The binder covered a largely hydrophobic surface of the target, a bacterial NUDIX domain-containing protein. A loop rich in aromatic residues lay beside a stretch of strand and loop bearing more aromatic rings, with charged side chains around the rim. All structures and binding outcomes here were computed, and none has been checked by experiment.

Target sequence: MKRSAGILAWRRRDEGPEFFLVHPGGPFWKNKDDGAWSIPKGEIDPDEDPLKAAQREFREETGQAIDGAFTPLDPVKIASGKVIEAWAVEAGPDAAAITSNSFEIEWPPRSGKTQAFPEVDRAAWFPGSVALQKITPGQMPLLVQLLQKLGVPTPPVPPRGAPTRRRARSGTTARRTAASTRRR

Starting binder, 94 residues: SDEAAVEALSEEDKALLNALLDMALDAVEEVLKRKGVSKEEAREAFRDEFLRFVRRMGGPKAYLKEIEAMTPEEREADRAEAREGLQEYLEELQ

Co-folded model of the target and the binder:
């Protein structure tokens, strides 16, 4: 069974720490939001040092190198026995300027034609309470550990999909685009 | 490659992956009919990407466990988000 390695980047703000998360691309993620976000992560290659794997995956998924004082977090185990190893680092990757590696889908079926899509379609910095809502539930312990190491109480997290009051008027939402230029 | 990873799954995990993908495709059955694509053809086309999605959720069994832990309201919201995204994606495909 393969193991994965990832990076939880965080930064200081006056209102508390913020956490860098990425959103997966593709048809099954496109309009999912709460519970869909992840730390940048991927599979560790055979004989690869896990931290080096985490840094490599960060660069592949965001187009940015990540360096600093890495602090290991306790690994998270998923029901199938898969393990995610993660490191926290205080850093400032640019969420608006990501460039992600791609995957392809053969379409139409059996045509031999493919269309390419980014592995990560967007990134964002979230305050702790919002990050806990956004991150996939299996990775929540990574955020909780880091909040504890930073001396920050774990904020409450509302149930995913619970009814919320809509804003009295919706603000103009900035158009979301990939943080990178189109690749062709 | 992730394509080889489908063949590497146990038979139990392959069956579970296919069942979970069928649930997602059922939500967009009308769009598939309009595009002249059978559910079987769609399953073939999206299987690798669905496996990639499921692996980020921790694998087929972990994903099922997460779904089973949802309230009915959460499950409905999750299904609606998946349907909307898959529908938009199908409309973007050439």
């Amino acid at each position: 069974m393969k193991r994965s390695a990832g990076i939880l980047a965080w930064r200081r703000r006056d209102e508390g720490p913020e956490f860098f998360l990425v959103h997966p691309g593709g048809p099954f993620w496109k309009n999912k939001d709460d519970g869909a976000w992840s730390i940048p992560k991927g599979e560790i290659d055979p004989d690869e040092d896990p931290l080096k794997a985490a840094q490599r995956e960060f660069r592949e998924e965001t187009g940015q190198a990540i360096d600093g004082a890495f602090t290991p977090l306790d690994p998270v185990k998923i029901a199938s026995g898969k393990v995610i190893e993660a490191w926290a680092v205080e850093a400032g990757p640019d969420a608006a300027a990501i460039t992600s590696n791609s995957f392809e889908i053969e379409w139409p079926p059996r045509s031999g034609k493919t269309q390419a899509f980014p592995e990560v379609d967007r990134a964002a910095w979230f305050p702790g309470s919002v990050a806990l809502q956004k991150i996939t539930p299996g990775q929540m312990p990574l955020l909780v550990q880091l909040l504890q190491k930073l001396g920050v109480p774990t904020p409450p997290v509302p149930p995913r999909g619970a009814p919320t009051r809509r804003r009295a008027r919706s603000g103009t939402t900035a158009r979301r685009t990939a943080a990178s230029t189109r690749r062709r | 490659s992730d394509e080889a990873a489908v063949e590497a799954l146990s038979e139990e995990d392959k069956a579970l992956l296919n069942a979970l993908l069928d649930m997602a495709l059922d939500a967009v059955e009308e769009v598939l009919k309009r595009k002249g694509v059978s559910k079987e053809e769609a399953r073939e086309a999206f299987r690798d990407e669905f496996l990639r999605f499921v692996r980020r959720m921790g694998g087929p069994k972990a994903y099922l466990k997460e779904i089973e832990a949802m309230t009915p309201e959460e499950r409905e919201a999750d299904r609606a988000e998946a349907r909307e995204g898959l529908q938009e994606y199908l409309e973007e495909l050439q």

At the start, the binder's third and fifth helices made most of the contacts, lying against target P27, F28, W29, F103, I105, W107 and F117. Each step made one or more substitutions in the current lead, the best design up to that point.

## Step 1: position 57

M to Y at position 57 was predicted to be strongly unfavorable for binding. Binder M57, in the third helix, had rested against target W29, and the tyrosine variant could not be placed on the target with confidence. A rigid, bulky ring may not have fitted where flexible methionine did. The starting design remained the current lead.

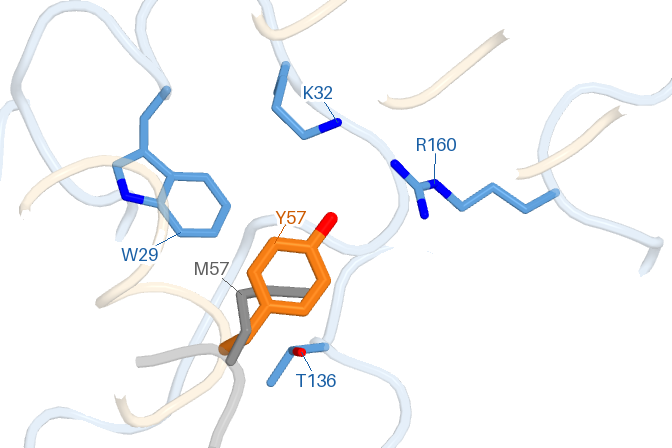
M to Y at binder position 57, laid onto the earlier pose, with the old side chain gray, the new one orange, and target W29, K32, T136 and R160 blue. These views use one predicted model apiece and draw its polar contacts as dashes; some don't hold up in repeat predictions, and the text doesn't count them.

## Step 2: position 53

Per the model, F to H at position 53 probably lowered affinity sharply. Binder F53, in the third helix, had lain against target F28, W29 and K32. Histidine is smaller and more polar, which plausibly made it a poor partner for that aromatic cluster. No reliable pose emerged, and the substitution was dropped.

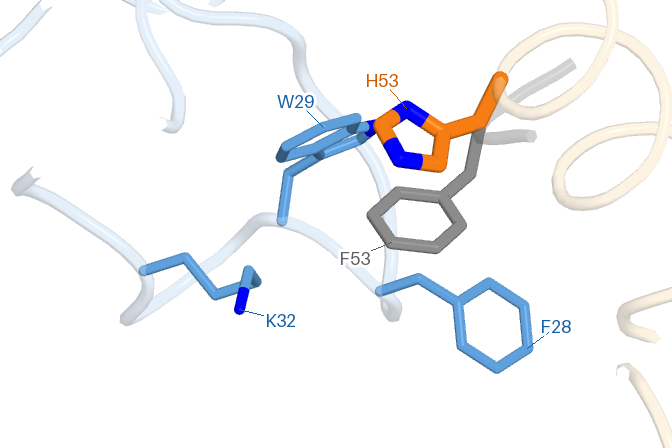
F to H at binder position 53, laid onto the earlier pose, with target F28, W29 and K32.

## Step 3: positions 53, 57 and 94

F to Y at position 53, M to L at position 57 and Q to D at position 94 were together expected to lower affinity greatly. The variant had no dependable pose and was discarded. Binder F53 and M57 had both met target W29, while the terminal Q94 only grazed target W107 and Q115. Tyrosine, like histidine, brought a polar group to position 53, a possible cause that could not be separated from the other substitutions.

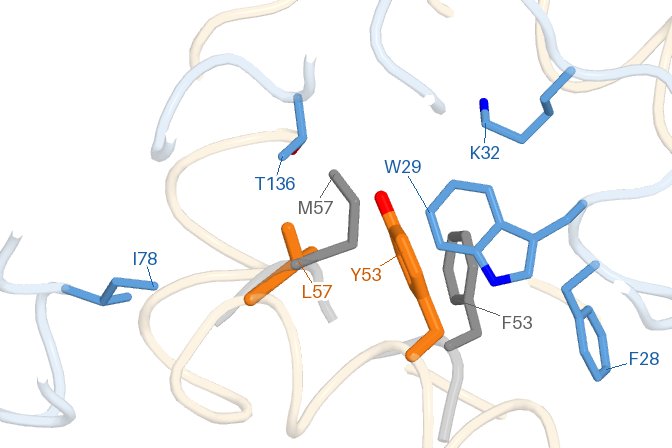
F to Y at binder position 53 and M to L at 57, laid onto the earlier pose, with target F28, W29, K32, I78 and T136.

## Step 4: positions 56, 84 and 89

The variant with R to H at position 56, E to K at position 84 and Y to F at position 89 showed a large gain in predicted affinity. Binder R56 had touched target P24 and formed a salt bridge with target E61; H56 lay against target W29 instead. In the fifth helix, K84 stayed at the fringe of target N31, and F89 kept the tyrosine's contacts with target G26, P27, I105 and F117.

The pose shifted, so that binder Q94 met target Q115 through packing and a backbone hydrogen bond, while binder M57 left W29. A ring beside W29, or removal of a hydroxyl from a nonpolar site, may have helped, but neither was tested alone. This variant became the current lead.

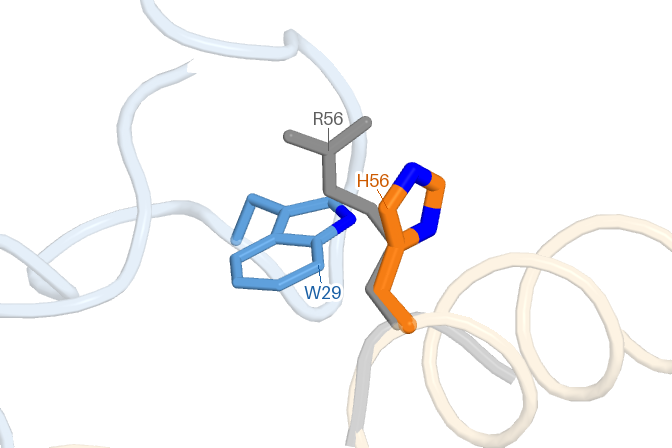
R to H at binder position 56, with the old binder laid onto the new pose, beside target W29.

## Step 5: positions 24, 66 and 88

A to M at position 24, E to W at position 66 and E to W at position 88 presumably made the binder inferior to the current lead in modelled binding. Binder M24 lost the alanine's faint contact with target F28. W66 reached target P137, and W88 added target F117 to its contact with K30. As the pose shifted, binder H56 gained hydrogen bonds, but binder F46 and E49 left target P27 and binder F89 left target G26. Extra bulk at the edges may have loosened the center, and the variant was set aside.

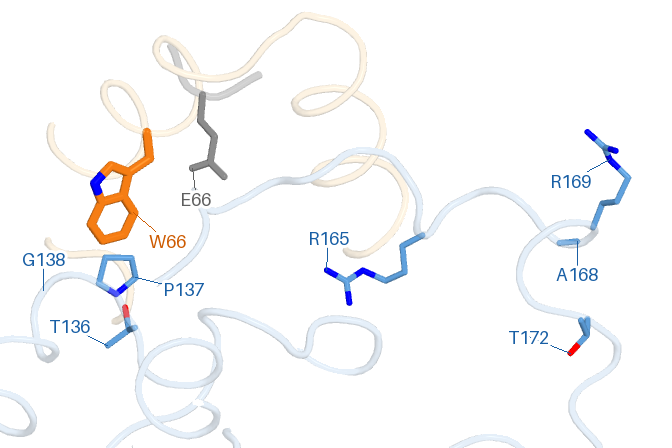
E to W at binder position 66, with target T136, P137, G138, R165, A168, R169 and T172.

## Step 6: position 69

A to L at position 69 was computed to be highly unfavorable for binding. Binder A69, in the fourth helix, had no lasting target contact, whereas leucine touched target G161. The pose moved, returning binder M57 to target W29 but parting binder Q94 from target Q115. These changes did not clearly explain so large a loss. Alanine was kept.

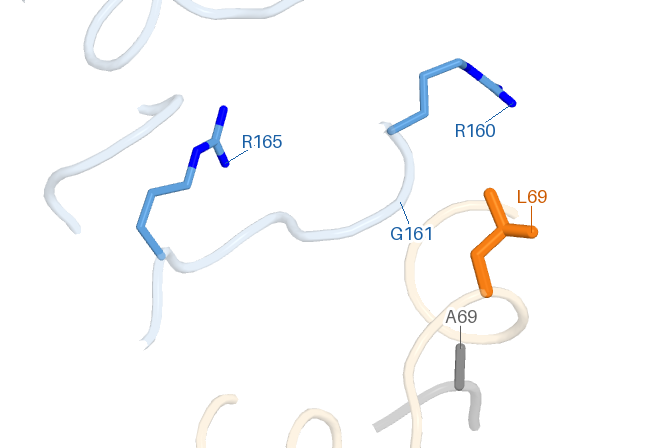
A to L at binder position 69, with target R160, G161 and R165.

## Step 7: positions 50, 85 and 89

According to the model, F to M at position 50, G to T at position 85 and F to I at position 89 probably cut affinity severely. The binder adopted a different pose. Its M50 still met target F28, and T85, replacing a glycine that only brushed the target, touched F28 and hydrogen-bonded to target N31. Binder I89 traded target G26, P27, I105 and F117 for F28 and W107. Losing flat rings and crowding the glycine site could each have unseated the binder. None was carried forward.

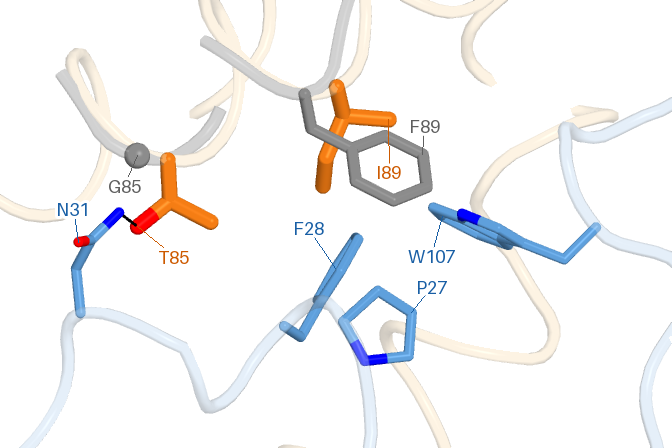
F to I at binder position 89 and G to T at 85, with the old binder laid onto the new pose, near target P27, F28, N31 and W107.

## Step 8: position 45

A to S at position 45 was expected to raise affinity for the target. Binder A45, in the third helix, had sat against target W107. Serine kept that contact and added a hydrogen bond to the backbone of target E106, while a shift in pose brought binder M57 back onto target W29. The small hydroxyl probably satisfied an exposed backbone group on the strand without crowding the tryptophan. This variant became the current lead.

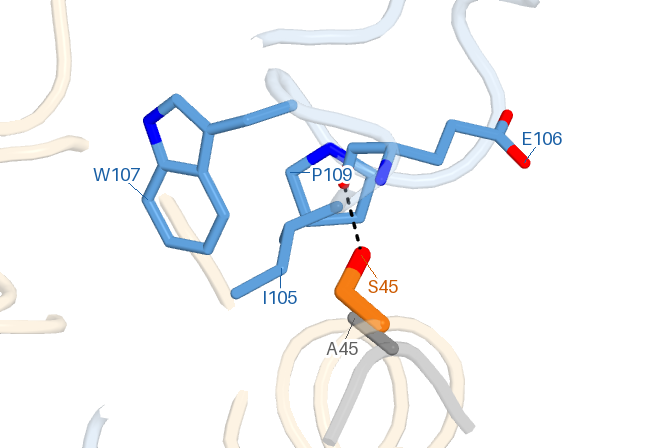
A to S at binder position 45, with target I105, E106, W107 and P109.

## Step 9: positions 44, 73 and 93

With E to S at position 44, E to I at position 73 and L to I at position 93, the variant showed a loss in computed affinity. Binder S44 could not keep the salt bridge to target R110. Position 73 stayed clear of the target, and I93 met target W107 and F117 as leucine had. Binder E41 also stopped packing against R110, and binder Q94 against target Q115. The missing negative charge was a plausible contributor, and the current lead stood.

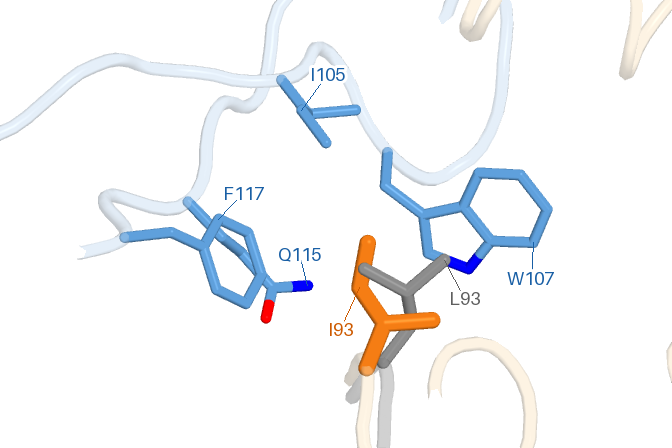
L to I at binder position 93, with target I105, W107, Q115 and F117.

## Step 10: positions 41, 44 and 92

E to R at position 41, E to D at position 44 and E to M at position 92 likely left the binder inferior to the current lead in predicted binding. Binder E41 had paired with target R110, so arginine put like charges side by side, although D44 kept its own salt bridge there. Binder M92 exchanged a salt bridge with target K30 for packing against K30 and F117. Poorer charge matching on this basic rim was a likely cause, and the variant was dropped.

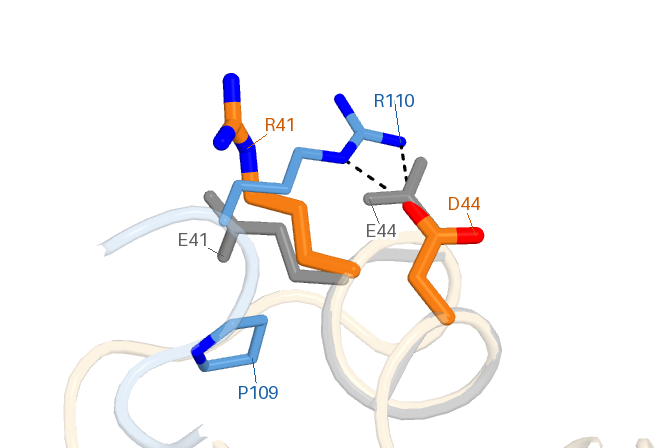
E to R at binder position 41 and E to D at 44, with target P109 and R110.

## Step 11: positions 55, 66 and 74

R to F at position 55, E to I at position 66 and E to F at position 74 were predicted to be very unfavorable for binding. Binder R55 had only skimmed target K82, binder E74 had skimmed target A162, and binder E66 had no consistent contact. With all of them hydrophobic, no trustworthy pose was found. Such sparse contacts did not explain the result, though these charged residues may have supported the binder's own fold. All were retained.

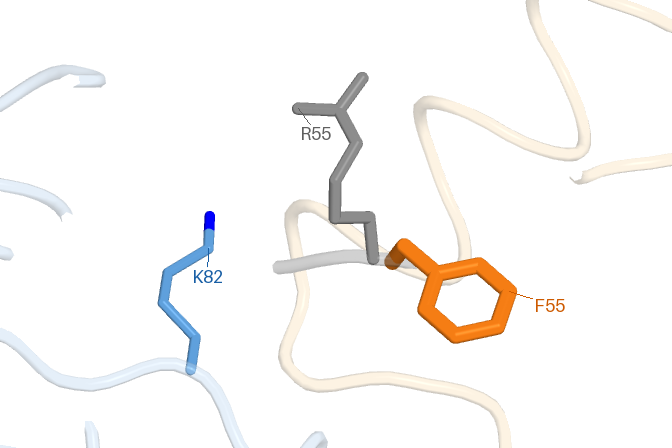
R to F at binder position 55, laid onto the earlier pose, with target K82.

## Step 12: positions 24, 57 and 66

Per the model, A to N at position 24, M to L at position 57 and E to D at position 66 probably left affinity about the same. Binder N24 settled against target F28, L57 preserved the contact with target W29, and D66 stayed off the target. Binder F89 lost touch with target K30. Leucine thus seemed tolerable at 57, which pointed to the other substitutions in step 3, although the background had since changed. The current lead was kept.

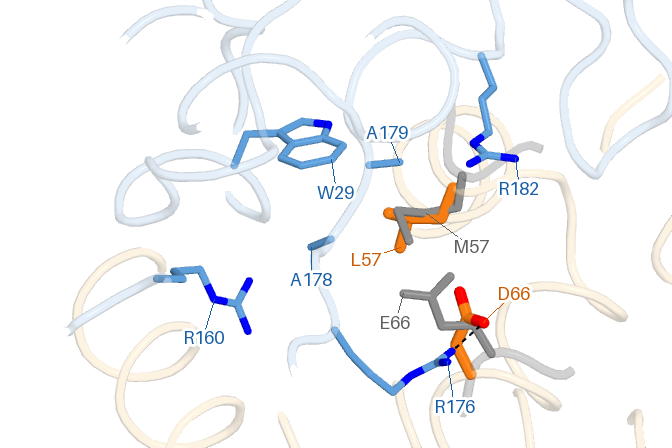
M to L at binder position 57 and E to D at 66, with target W29, R160, R176, A178, A179 and R182.

## Step 13: position 58

G to P at position 58 was expected to lower affinity substantially. Binder G58, in the loop after the third helix, had made a backbone-to-backbone hydrogen bond with target S80. Proline only grazed target A79 and S80, and in the shifted pose binder E81 lost its salt bridge to target K32. Proline has no backbone NH and restricts the turn, either of which could have mattered. Glycine stayed.

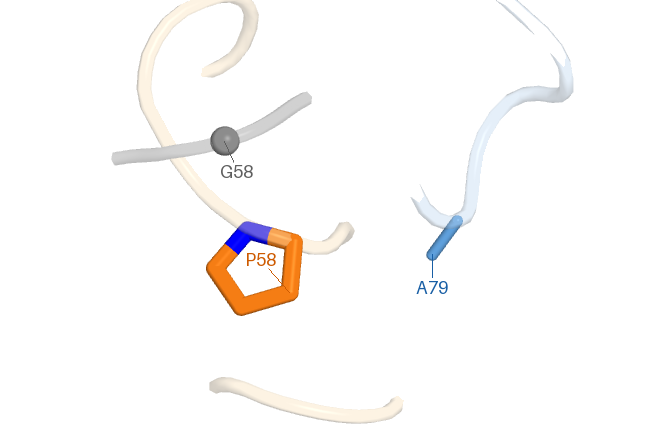
G to P at binder position 58, with the old binder laid onto the new pose, beside target A79.

## Step 14: position 44

The variant with E to D at position 44 showed essentially no change in modelled affinity. The shorter acid still formed a salt bridge with target R110, and a shift in pose let binder S45 touch target P109. Charge seemed to matter more than length here, suggesting that the loss in step 10 came from position 41, position 92 or both. The current lead was unchanged.

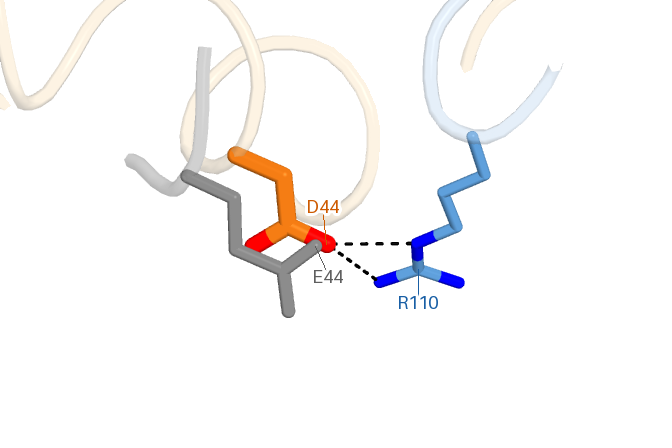
E to D at binder position 44, with target R110.

## Step 15: positions 50, 58 and 88

F to L at position 50, G to A at position 58 and E to L at position 88 presumably made the binder far inferior to the current lead in computed binding. Binder F50 had lain against target F28, G58 had bonded to target S80, and E88 had rested on target K30. The variant's placement was uncertain, and it was discarded. Positions 50 and 58 had both featured in earlier large losses, but no single cause could be assigned.

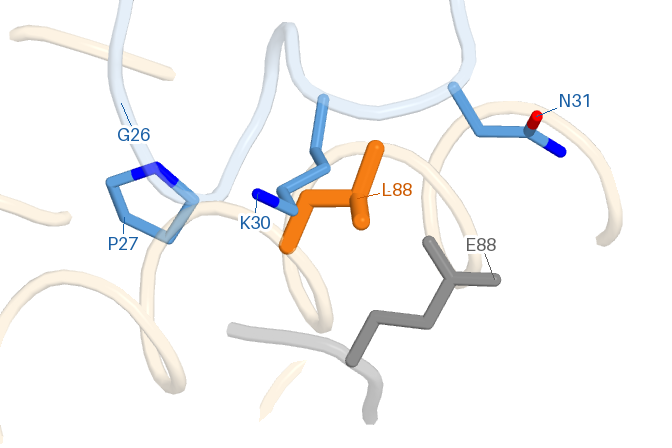
E to L at binder position 88, laid onto the earlier pose, with target G26, P27, K30 and N31.

## Step 16: position 58

G to T at position 58 was predicted to be strongly unfavorable for binding. Threonine lost the backbone hydrogen bond to target S80 and made only glancing contact with target A79 and S80. Because threonine has a backbone NH, its absence in proline could not be the whole story. The turn more likely needed glycine's small size or conformational freedom, and glycine was retained.

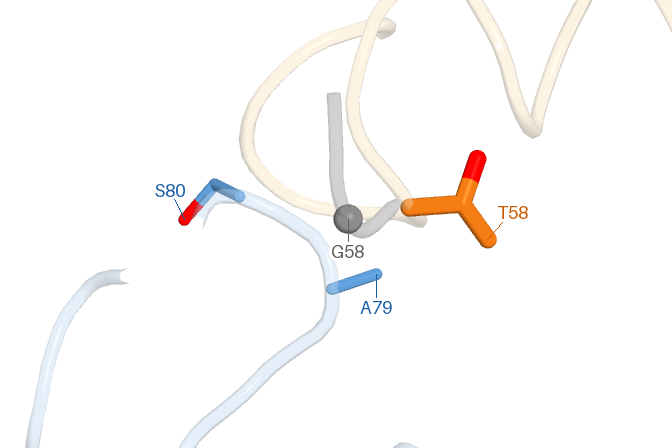
G to T at binder position 58, with target A79 and S80.

## Step 17: position 81

In the model, E to F at position 81 probably reduced affinity drastically. Binder E81, in the fifth helix, had formed a salt bridge with target K32 and a backbone hydrogen bond to target N31. Phenylalanine removed the charge and added a ring at a polar site, which may be why no convincing pose was found. The glutamate was kept.

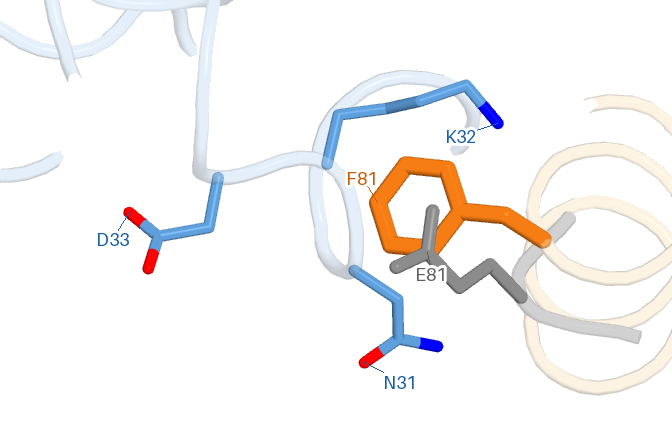
E to F at binder position 81, with target N31, K32 and D33.

## Step 18: positions 46, 48 and 93

F to L at position 46, D to G at position 48 and L to F at position 93 were expected to lower affinity markedly. Binder F46 had spanned target P27, F28, I105 and W107, but leucine reached only I105 and W107. Binder F93 exchanged target W107 for Q115 while keeping F117. Position 48 stayed off the target, though glycine may have weakened the third helix.

In the shifted pose, binder A42 met target W107 and binder E88 paired with target K30, but binder E81 lost its bond to target N31 and binder F89 left target G26. Thinner central packing was one plausible cause, and the variant was dropped.

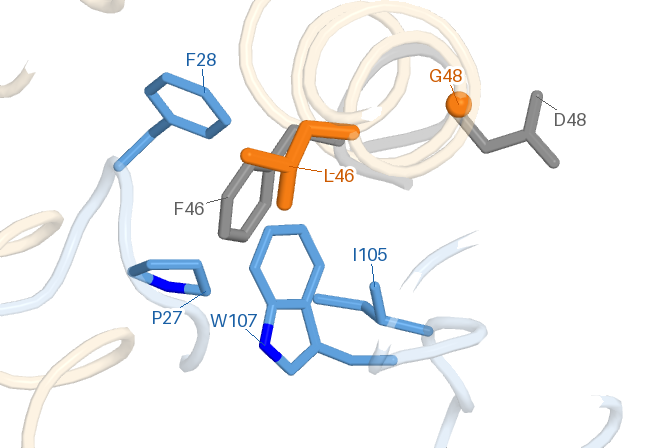
F to L at binder position 46 and D to G at 48, with target P27, F28, I105 and W107.

## The final design

The best design overall came from step 8. It carried A to S at position 45, R to H at position 56, E to K at position 84 and Y to F at position 89. Its interface was modelled with confidence, and it was predicted to bind far better than the start.

Final sequence: SDEAAVEALSEEDKALLNALLDMALDAVEEVLKRKGVSKEEARESFRDEFLRFVRHMGGPKAYLKEIEAMTPEEREADRAEARKGLQEFLEELQ

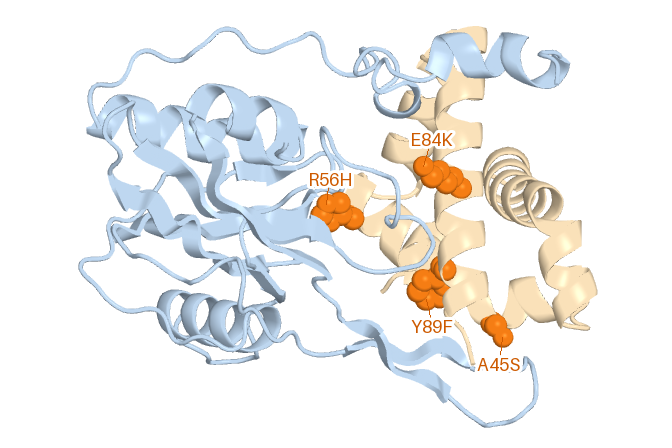
The whole final complex, with the target pale blue, the binder pale orange, and side chains that differ from the start as orange spheres.

## What this target wants from a binder

The predictions favored a nonpolar center, with phenylalanines at binder positions 46, 50, 53 and 89 covering target P27, F28, W29, I105 and F117. Of these, only position 53 was varied alone. Binder H56 and methionine or leucine at 57 suited target W29, while binder V37, L90 and L93 surrounded target W107.

At the edges, the predictions favored a small serine at binder position 45 for the backbone of target E106, and glycine at 58 for the backbone of target S80. They also favored acids facing the basic rim: binder E41 and E44 (or D44) at target R110, binder D78 and E81 at target K32, and binder E92 at target K30.

They weighed against polar rings at binder position 53, tyrosine at 57, leucine at 69, replacing G58, and removing or reversing the rim's negative charges. Added hydrophobic bulk at the periphery repeatedly accompanied weaker predicted binding, even when it made new contacts.